Client: The target is Mth938 domain-containing protein: MDTAPGTQASNSPLTEATATAKDDTTVPTTTPTTSNPSPLITSLSWGKISIFPTHGLTLNTTKDIKLYPGGARPWDWNETGTRHKPGIQLADVEELLAHGATVVVLSKGMQERLEVAEGVVERLEGRGVKVYVAETKEAVRLYNELVEGGNKVGGLVHSTC

The starting binder is: QIPVTRAMAEQYVRSLFRDYNGKVSAKLFKKELKELKKQHPEYDYREVKKVYKEIAKEEKAKQ

Predicted starting complex, target first:
Amino acid sequence: MDTAPGTQASNSPLTEATATAKDDTTVPTTTPTTSNPSPLITSLSWGKISIFPTHGLTLNTTKDIKLYPGGARPWDWNETGTRHKPGIQLADVEELLAHGATVVVLSKGMQERLEVAEGVVERLEGRGVKVYVAETKEAVRLYNELVEGGNKVGGLVHSTC
Amino acid sequence: QIPVTRAMAEQYVRSLFRDYNGKVSAKLFKKELKELKKQHPEYDYREVKKVYKEIAKEEKAKQ
């Protein structure tokens, strides 16, 4: 069986949305956008994930994080009932897809205790989503690499066991 | 101090130009950067300043 990373055939640049230069407004306005880069992760240690903020994003650090095009928020496992076993559920990923992610990175924890539930990867792949599963240090490295490559990246990052 | 990478600097500066509709004067940039430095004093912001100058030129050329 080959490595967990999917094929690297996808290299399409972001679909060029013709950005029409806008008027003379000098006050910041948060415009809804169809294309926002996912925030980059700046550090990882036990129990702590930090991101570099874009303008308007106030999240600094957290133990578990959801990342997606245009933003990030703390990942609360109780929202879906996720546990280390059987692991990450499709419901945990849905919000990333709703924000436009077409590639997702799922971390297994720094001791690889967090699983991905049976069938989740297959269901995501069946919907055309590229899925990467890795231990958290590698997941962070890969997530940043994919973001820097211009991909619409979702991430579920767990910084403990 | 922790260096801000080129990629991080680009994302931040482009988000400024996005939110200010393509108009980010040096004065406005300095004000926003001062606020960012307050929240994150651990970074070396030289790359952010460099990228601002590059993107500001790029944005001006679109006009």

Consultant: All structures here, and all verdicts on whether a swap helps or harms binding, are computed rather than measured.

Client: Binder Q11, in helix 1, rests against target P37 and L40 and hydrogen-bonds to the S38 backbone. In helix 2, L28 has no regular contact and L36 grazes target P53. Does Q11->D + L28->Q + L36->V strengthen predicted binding?

Consultant: No, predicted binding gets much weaker, and no reliable bound arrangement emerges. The shorter, charged aspartate may be unable to replace glutamine's hydrogen bond, though any of these swaps could contribute.

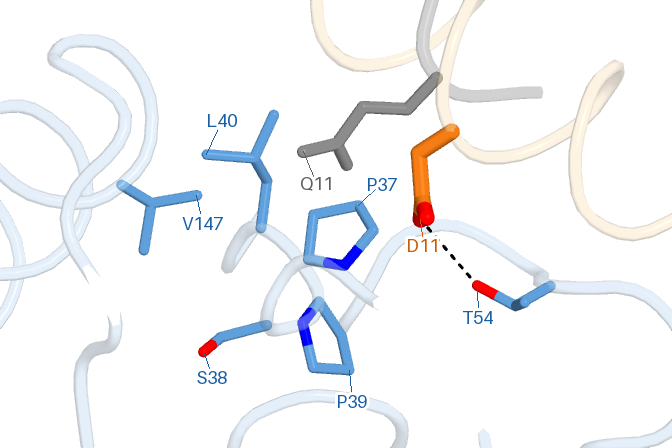
Q11->D, with the old side chain gray, the new one orange, and target residues including P37, S38 and L40 blue. Throughout, dashed lines are the polar contacts of just the one model drawn; the text goes by what most predictions agree on, which may be fewer bonds.

Client: In helix 1, M8 lies against target L40 and F52, and R18 hydrogen-bonds to target N36. After M8->K + R18->E + L36->Q, is the binder predicted to attach better?

Consultant: No, far less well, and its placement becomes uncertain. Burying lysine's charge against hydrophobic L40 and F52 is a plausible cost, but that swap is not isolated.

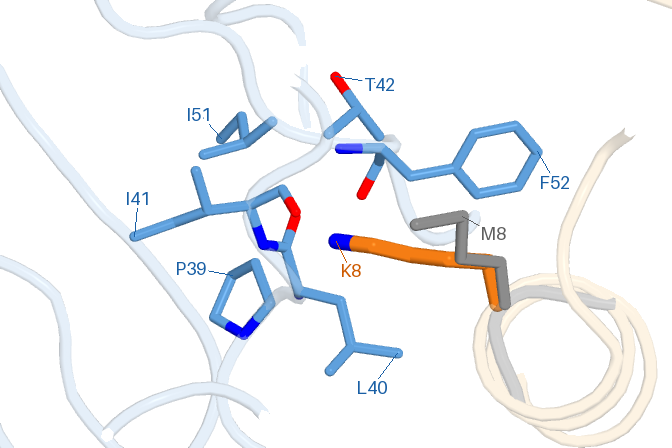
M8->K laid onto the earlier pose, with target L40, T42 and F52.

Client: Consider V4->M, at a loop residue touching target F52. Does it raise, lower or preserve predicted binding?

Consultant: It lowers it. Methionine still meets F52, but the binder shifts, suggesting that compact valine fits better.

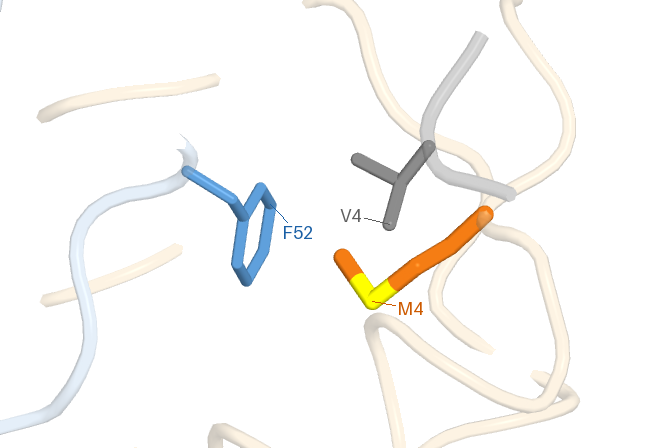
V4->M beside target F52.

Client: D19, in helix 1, touches and hydrogen-bonds to target H55, while Q11 holds the target loop around S38. Is Q11->N + D19->E predicted to bind worse than the incumbent, still the starting design?

Consultant: Yes, far worse. In a shifted pose, N11 hydrogen-bonds to target T54 and the P37 and S38 backbones but leaves L40. E19 touches H55 without the hydrogen bond. Side-chain length seems to matter even when the chemistry is conserved.

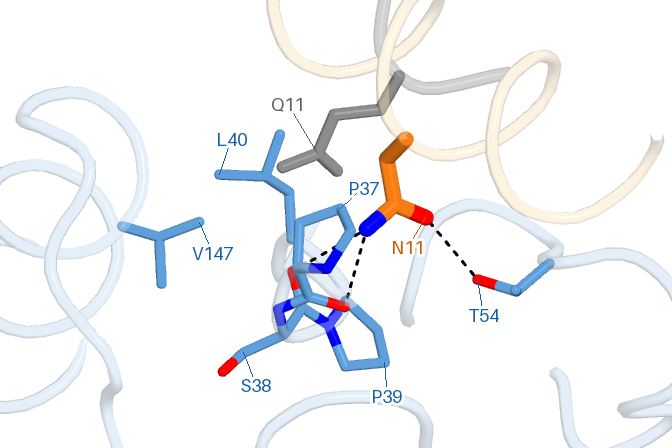
Q11->N with target P37, S38, P39 and T54.

Client: L16, in helix 1, also leans on target H55. Does Q11->E + L16->N strengthen modelled binding?

Consultant: No, it gets much weaker, with no dependable pose. Glutamate lacks glutamine's hydrogen-bond donor, and asparagine offers H55 less hydrophobic surface. Either could be responsible.

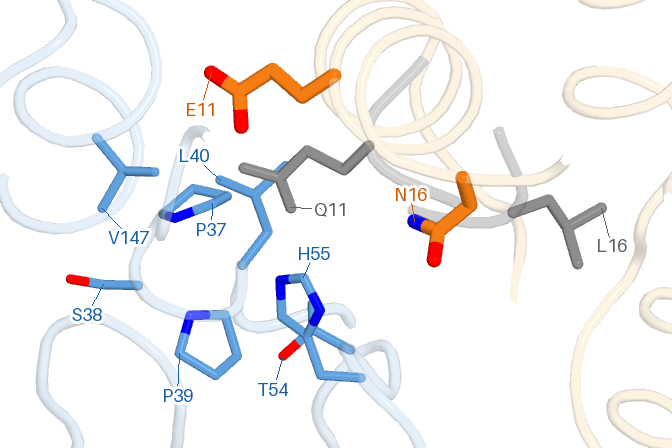
Q11->E + L16->N with target S38, L40 and H55.

Client: A7, in helix 1, touches target E148, and R18 bonds to target N36. After A7->V + R18->A, is attachment expected to improve?

Consultant: No, the design is predicted to attach less well. V7 adds target L40, while A18 only brushes N36. The binder moves, and Q11 trades target S38 and L40 for hydrogen bonds to T54 and the F52 backbone. Valine may crowd Q11, although losing arginine could also matter.

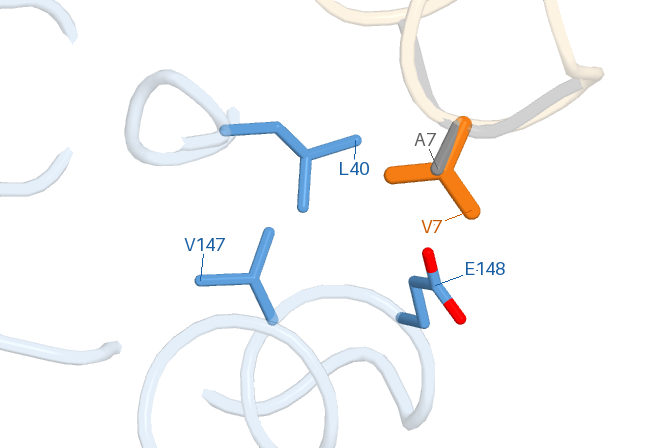
A7->V near target L40 and E148, with the old binder laid onto the new pose.

Client: Consider A7->P, at that same contact with E148. Does it raise, lower or preserve predicted binding?

Consultant: It roughly preserves it, so the incumbent stays. Proline keeps the contact despite a shift in pose, perhaps because helices tolerate proline near their start.

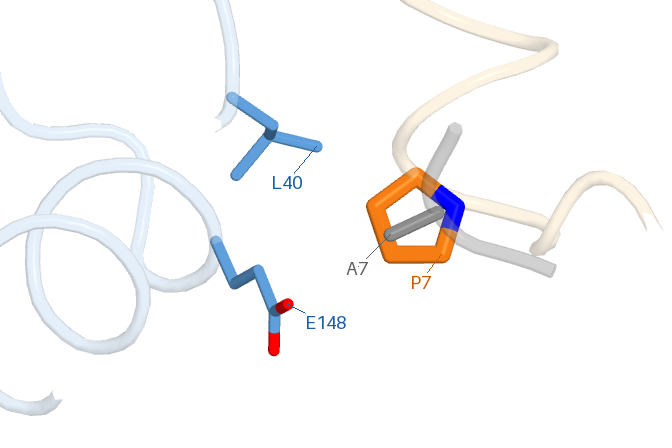
A7->P with target L40 and E148.

Client: Binder loop residue Y43 sits against target F52, while Q11 and D19 bond to target S38 and H55. Is Q11->L + D19->T + Y43->S predicted to bind worse than the incumbent?

Consultant: Yes, much worse, and no convincing complex forms in the model. Disturbing both polar anchors and removing an aromatic contact probably costs too much, though their shares cannot be separated.

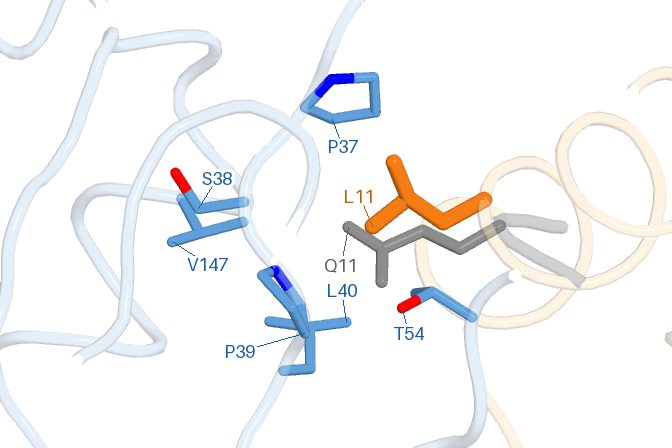
Q11->L with target P37, S38 and L40.

Client: In the binder's loops, H40 touches target P53 and N21 has no lasting partner. R18 bonds to target N36. Does R18->Q + N21->K + H40->Y strengthen predicted binding?

Consultant: Yes, it strengthens it, and this design becomes the incumbent. The pose shifts, with Y40 lying against target P53 and N60. Q18 only skims target S35 and N36, and K21 stays free. Tyrosine's larger ring may help, but no swap can take the credit alone.

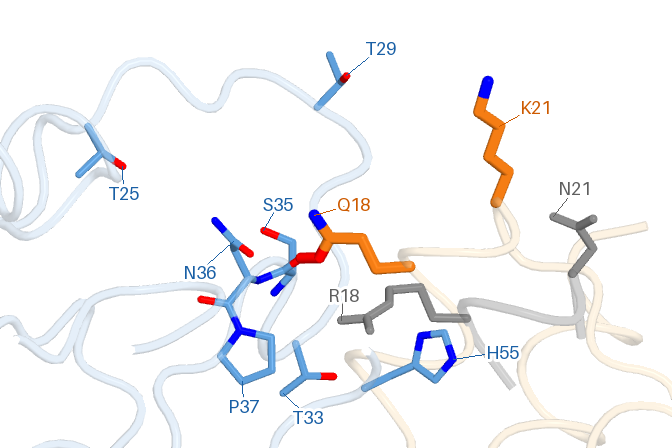
R18->Q + N21->K with target S35, N36 and H55.

Client: E32, in helix 2, touches and hydrogen-bonds to target H55, and loop residue Y45 grazes target F52. After E32->D + Y45->K, is the binder predicted to attach better?

Consultant: No, far less well. D32 keeps the hydrogen bond but loses the packing, and K45 leaves F52. Binder Y43 gains a hydrogen bond to target T42, apparently too little to offset the thinner cover of H55 and F52.

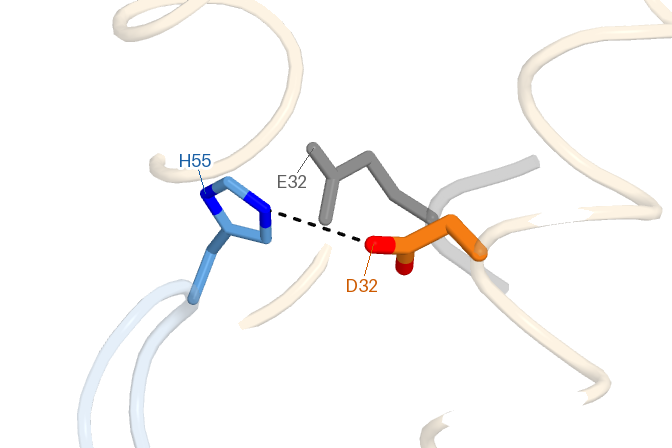
E32->D beside target H55.

Client: Consider M8->F + R14->E + L36->Q. M8 now touches target L40, T42 and F52, R14 in helix 1 meets target T34, and L36 brushes target F52 and P53. Does predicted binding rise, fall or hold?

Consultant: It falls sharply, leaving no trustworthy pose. A rigid ring may not fit where flexible methionine does, but the charge reversal or the polar swap at 36 could equally be responsible.

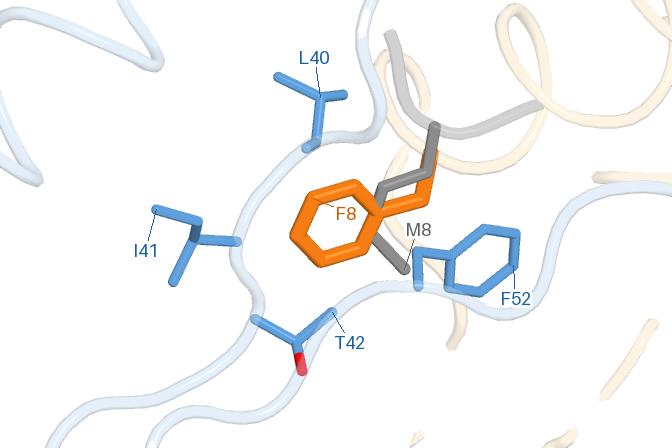
M8->F with target L40, T42 and F52.

Client: Loop residue I2 has no regular contact, and L16 rests on target H55. Is I2->M + L16->M predicted to bind worse than the incumbent?

Consultant: No, it's better, and both swaps carry forward. M2 remains free, M16 keeps H55, and binder S15 loses its contact with target T54. Methionine might fit around the histidine more easily, but the contacts do not explain the gain.

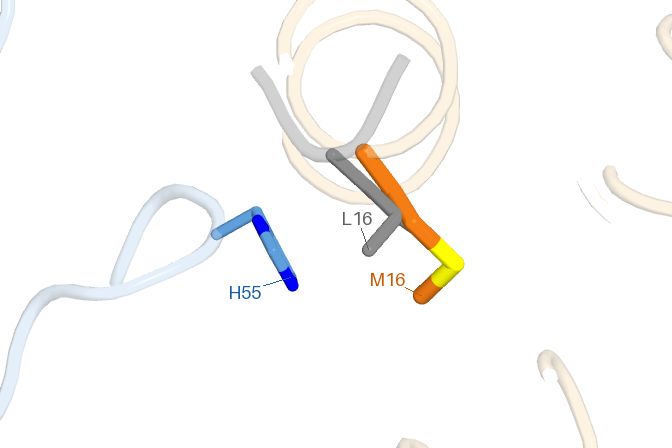
L16->M beside target H55.

Client: Q18 now lies against target S35 and N36, and D19 hydrogen-bonds to target N36 and H55. Does Q18->R + D19->E strengthen computed binding?

Consultant: No, it gets much weaker. R18 hydrogen-bonds to target N36 and the T33 backbone, while E19 keeps H55 but loses N36. Both designs with E19 fare badly, hinting that shorter aspartate fits better, though neither isolates it.

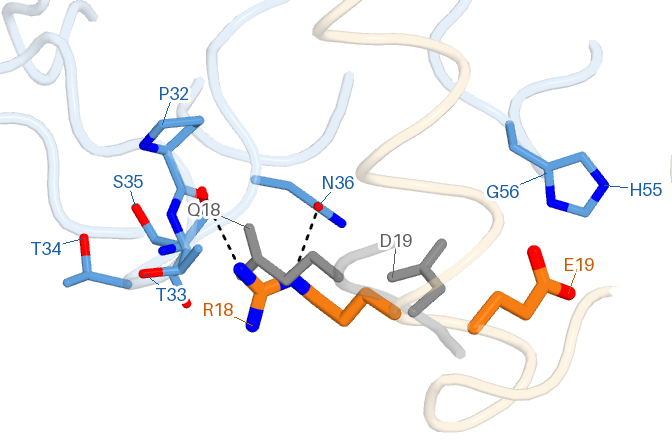
Q18->R + D19->E with target T33, N36 and H55.

Client: In helix 1, S15 touches target N36 and bonds to the backbone of H55, a residue binder Y20 also touches. Y40 meets target P53 and bonds to the L59 backbone. After S15->V + Y20->H + Y40->R, is attachment predicted to improve?

Consultant: No, it is predicted to be far poorer. V15 touches target P37 and H55 without the hydrogen bond, and H20 loses contact. R40 bonds to target N60 and the I51 backbone but leaves P53. The new bonds probably cannot repay the losses around H55 and P53.

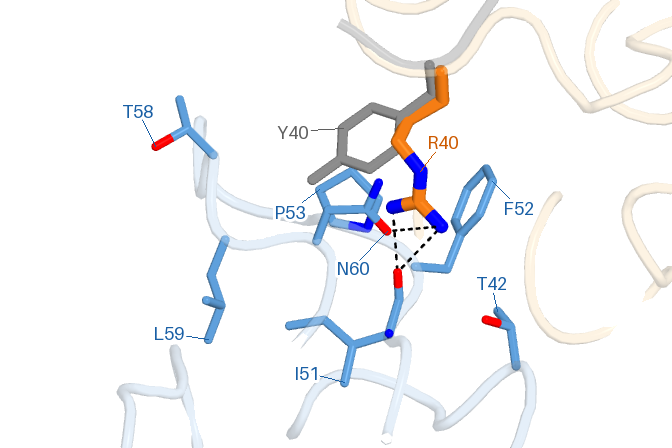
Y40->R with target I51, P53 and N60.

Client: Consider K21->G, at a loop position with no stable target contact. Does it raise, lower or preserve predicted binding?

Consultant: It roughly preserves it, and the incumbent keeps K21. The pose shifts, but glycine finds no partner either, suggesting this side chain contributes little.

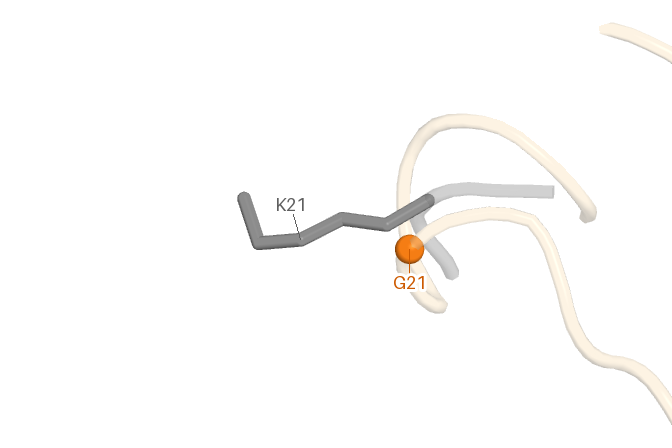
K21->G, with no target residue close enough to draw.

Client: L36 grazes target F52 and P53, and Y43 rests on F52. Is L36->P + Y43->H predicted to bind worse than the incumbent?

Consultant: Yes, far worse, and the binder cannot be placed with confidence. Proline may disrupt helix 2, and histidine offers F52 a smaller, more polar ring.

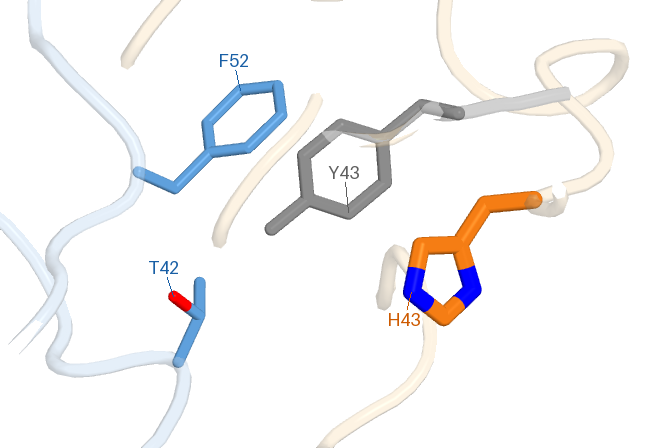
Y43->H with target T42 and F52.

Client: E10, in helix 1, has no consistent partner on the target. Does E10->K strengthen predicted binding?

Consultant: Yes, it strengthens it, making this the incumbent. K10 has no partner either, but binder M8, Q11 and S15 gain contacts with target L40, V147 and P37, respectively. The effect looks indirect, perhaps through better seating of the helix or longer-range attraction to target E148.

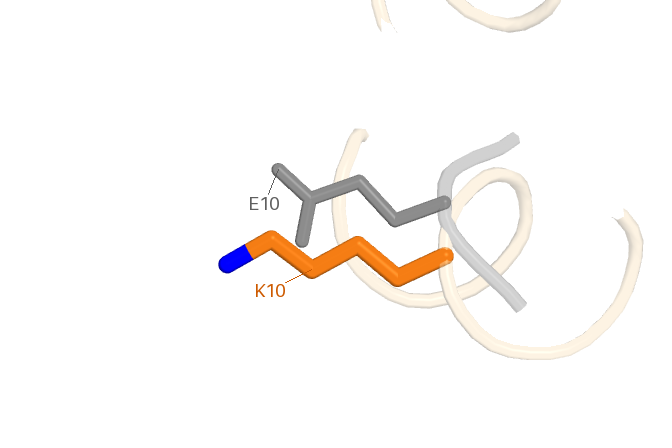
E10->K, with no target residue near enough to show.

Client: L36 now rests on target F52. After L36->F, is the binder expected to attach better?

Consultant: No, far less well. F36 touches both F52 and P53, and binder Y40 gains contacts, but Q11, Y12 and S15 lose target V147, T54 and P37, respectively. Extra bulk on helix 2 may lever helix 1 out of place.

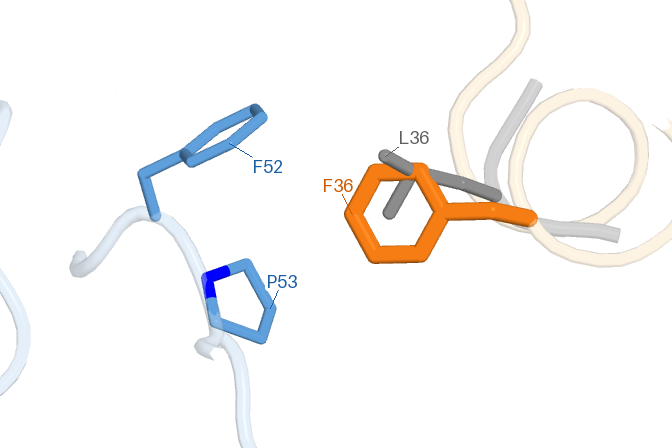
L36->F with target F52 and P53.

Client: Which design comes out best overall?

Consultant: The one carrying I2->M + E10->K + L16->M + R18->Q + N21->K + H40->Y. It is predicted to bind far better than the start, with a confidently modelled interface. Its sequence is: QMPVTRAMAKQYVRSMFQDYKGKVSAKLFKKELKELKKQYPEYDYREVKKVYKEIAKEEKAKQ

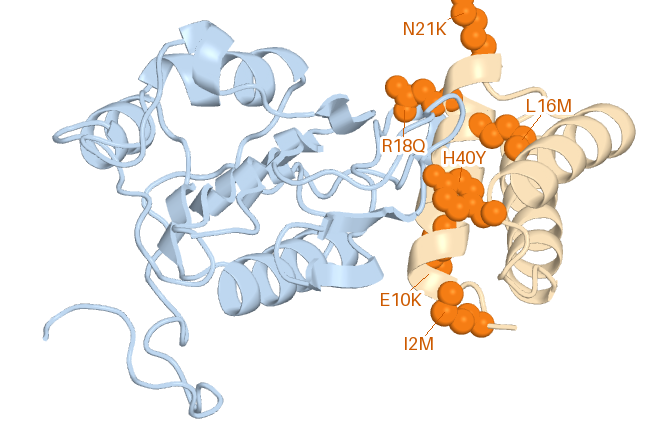
The final complex, with the target pale blue, the binder pale orange and changed side chains as orange spheres.

Client: What does this target want from a binder?

Consultant: The predictions favor hydrophobic cover for target F52, supplied by compact V4, flexible M8, L36 and the tyrosines at 12, 43 and 45, with binder Y40 on neighboring P53. They also favor surrounding target H55, with Y12, M16 and Y20 against it and hydrogen bonds from S15, D19 and E32. The target loop from S35 to S38 takes backbone hydrogen bonds from binder Q11 and Q18. Away from direct contact, lysine is preferred to glutamate at 10.

They argue against extra bulk at 4 and 36. Less certainly, since these swaps come in combinations, they disfavor replacing Q11, putting a charge or ring at 8, changing the reach of the acids at 19 and 32, and removing the tyrosines around F52 and H55. An added contact seems worth little if it unsettles helix 1.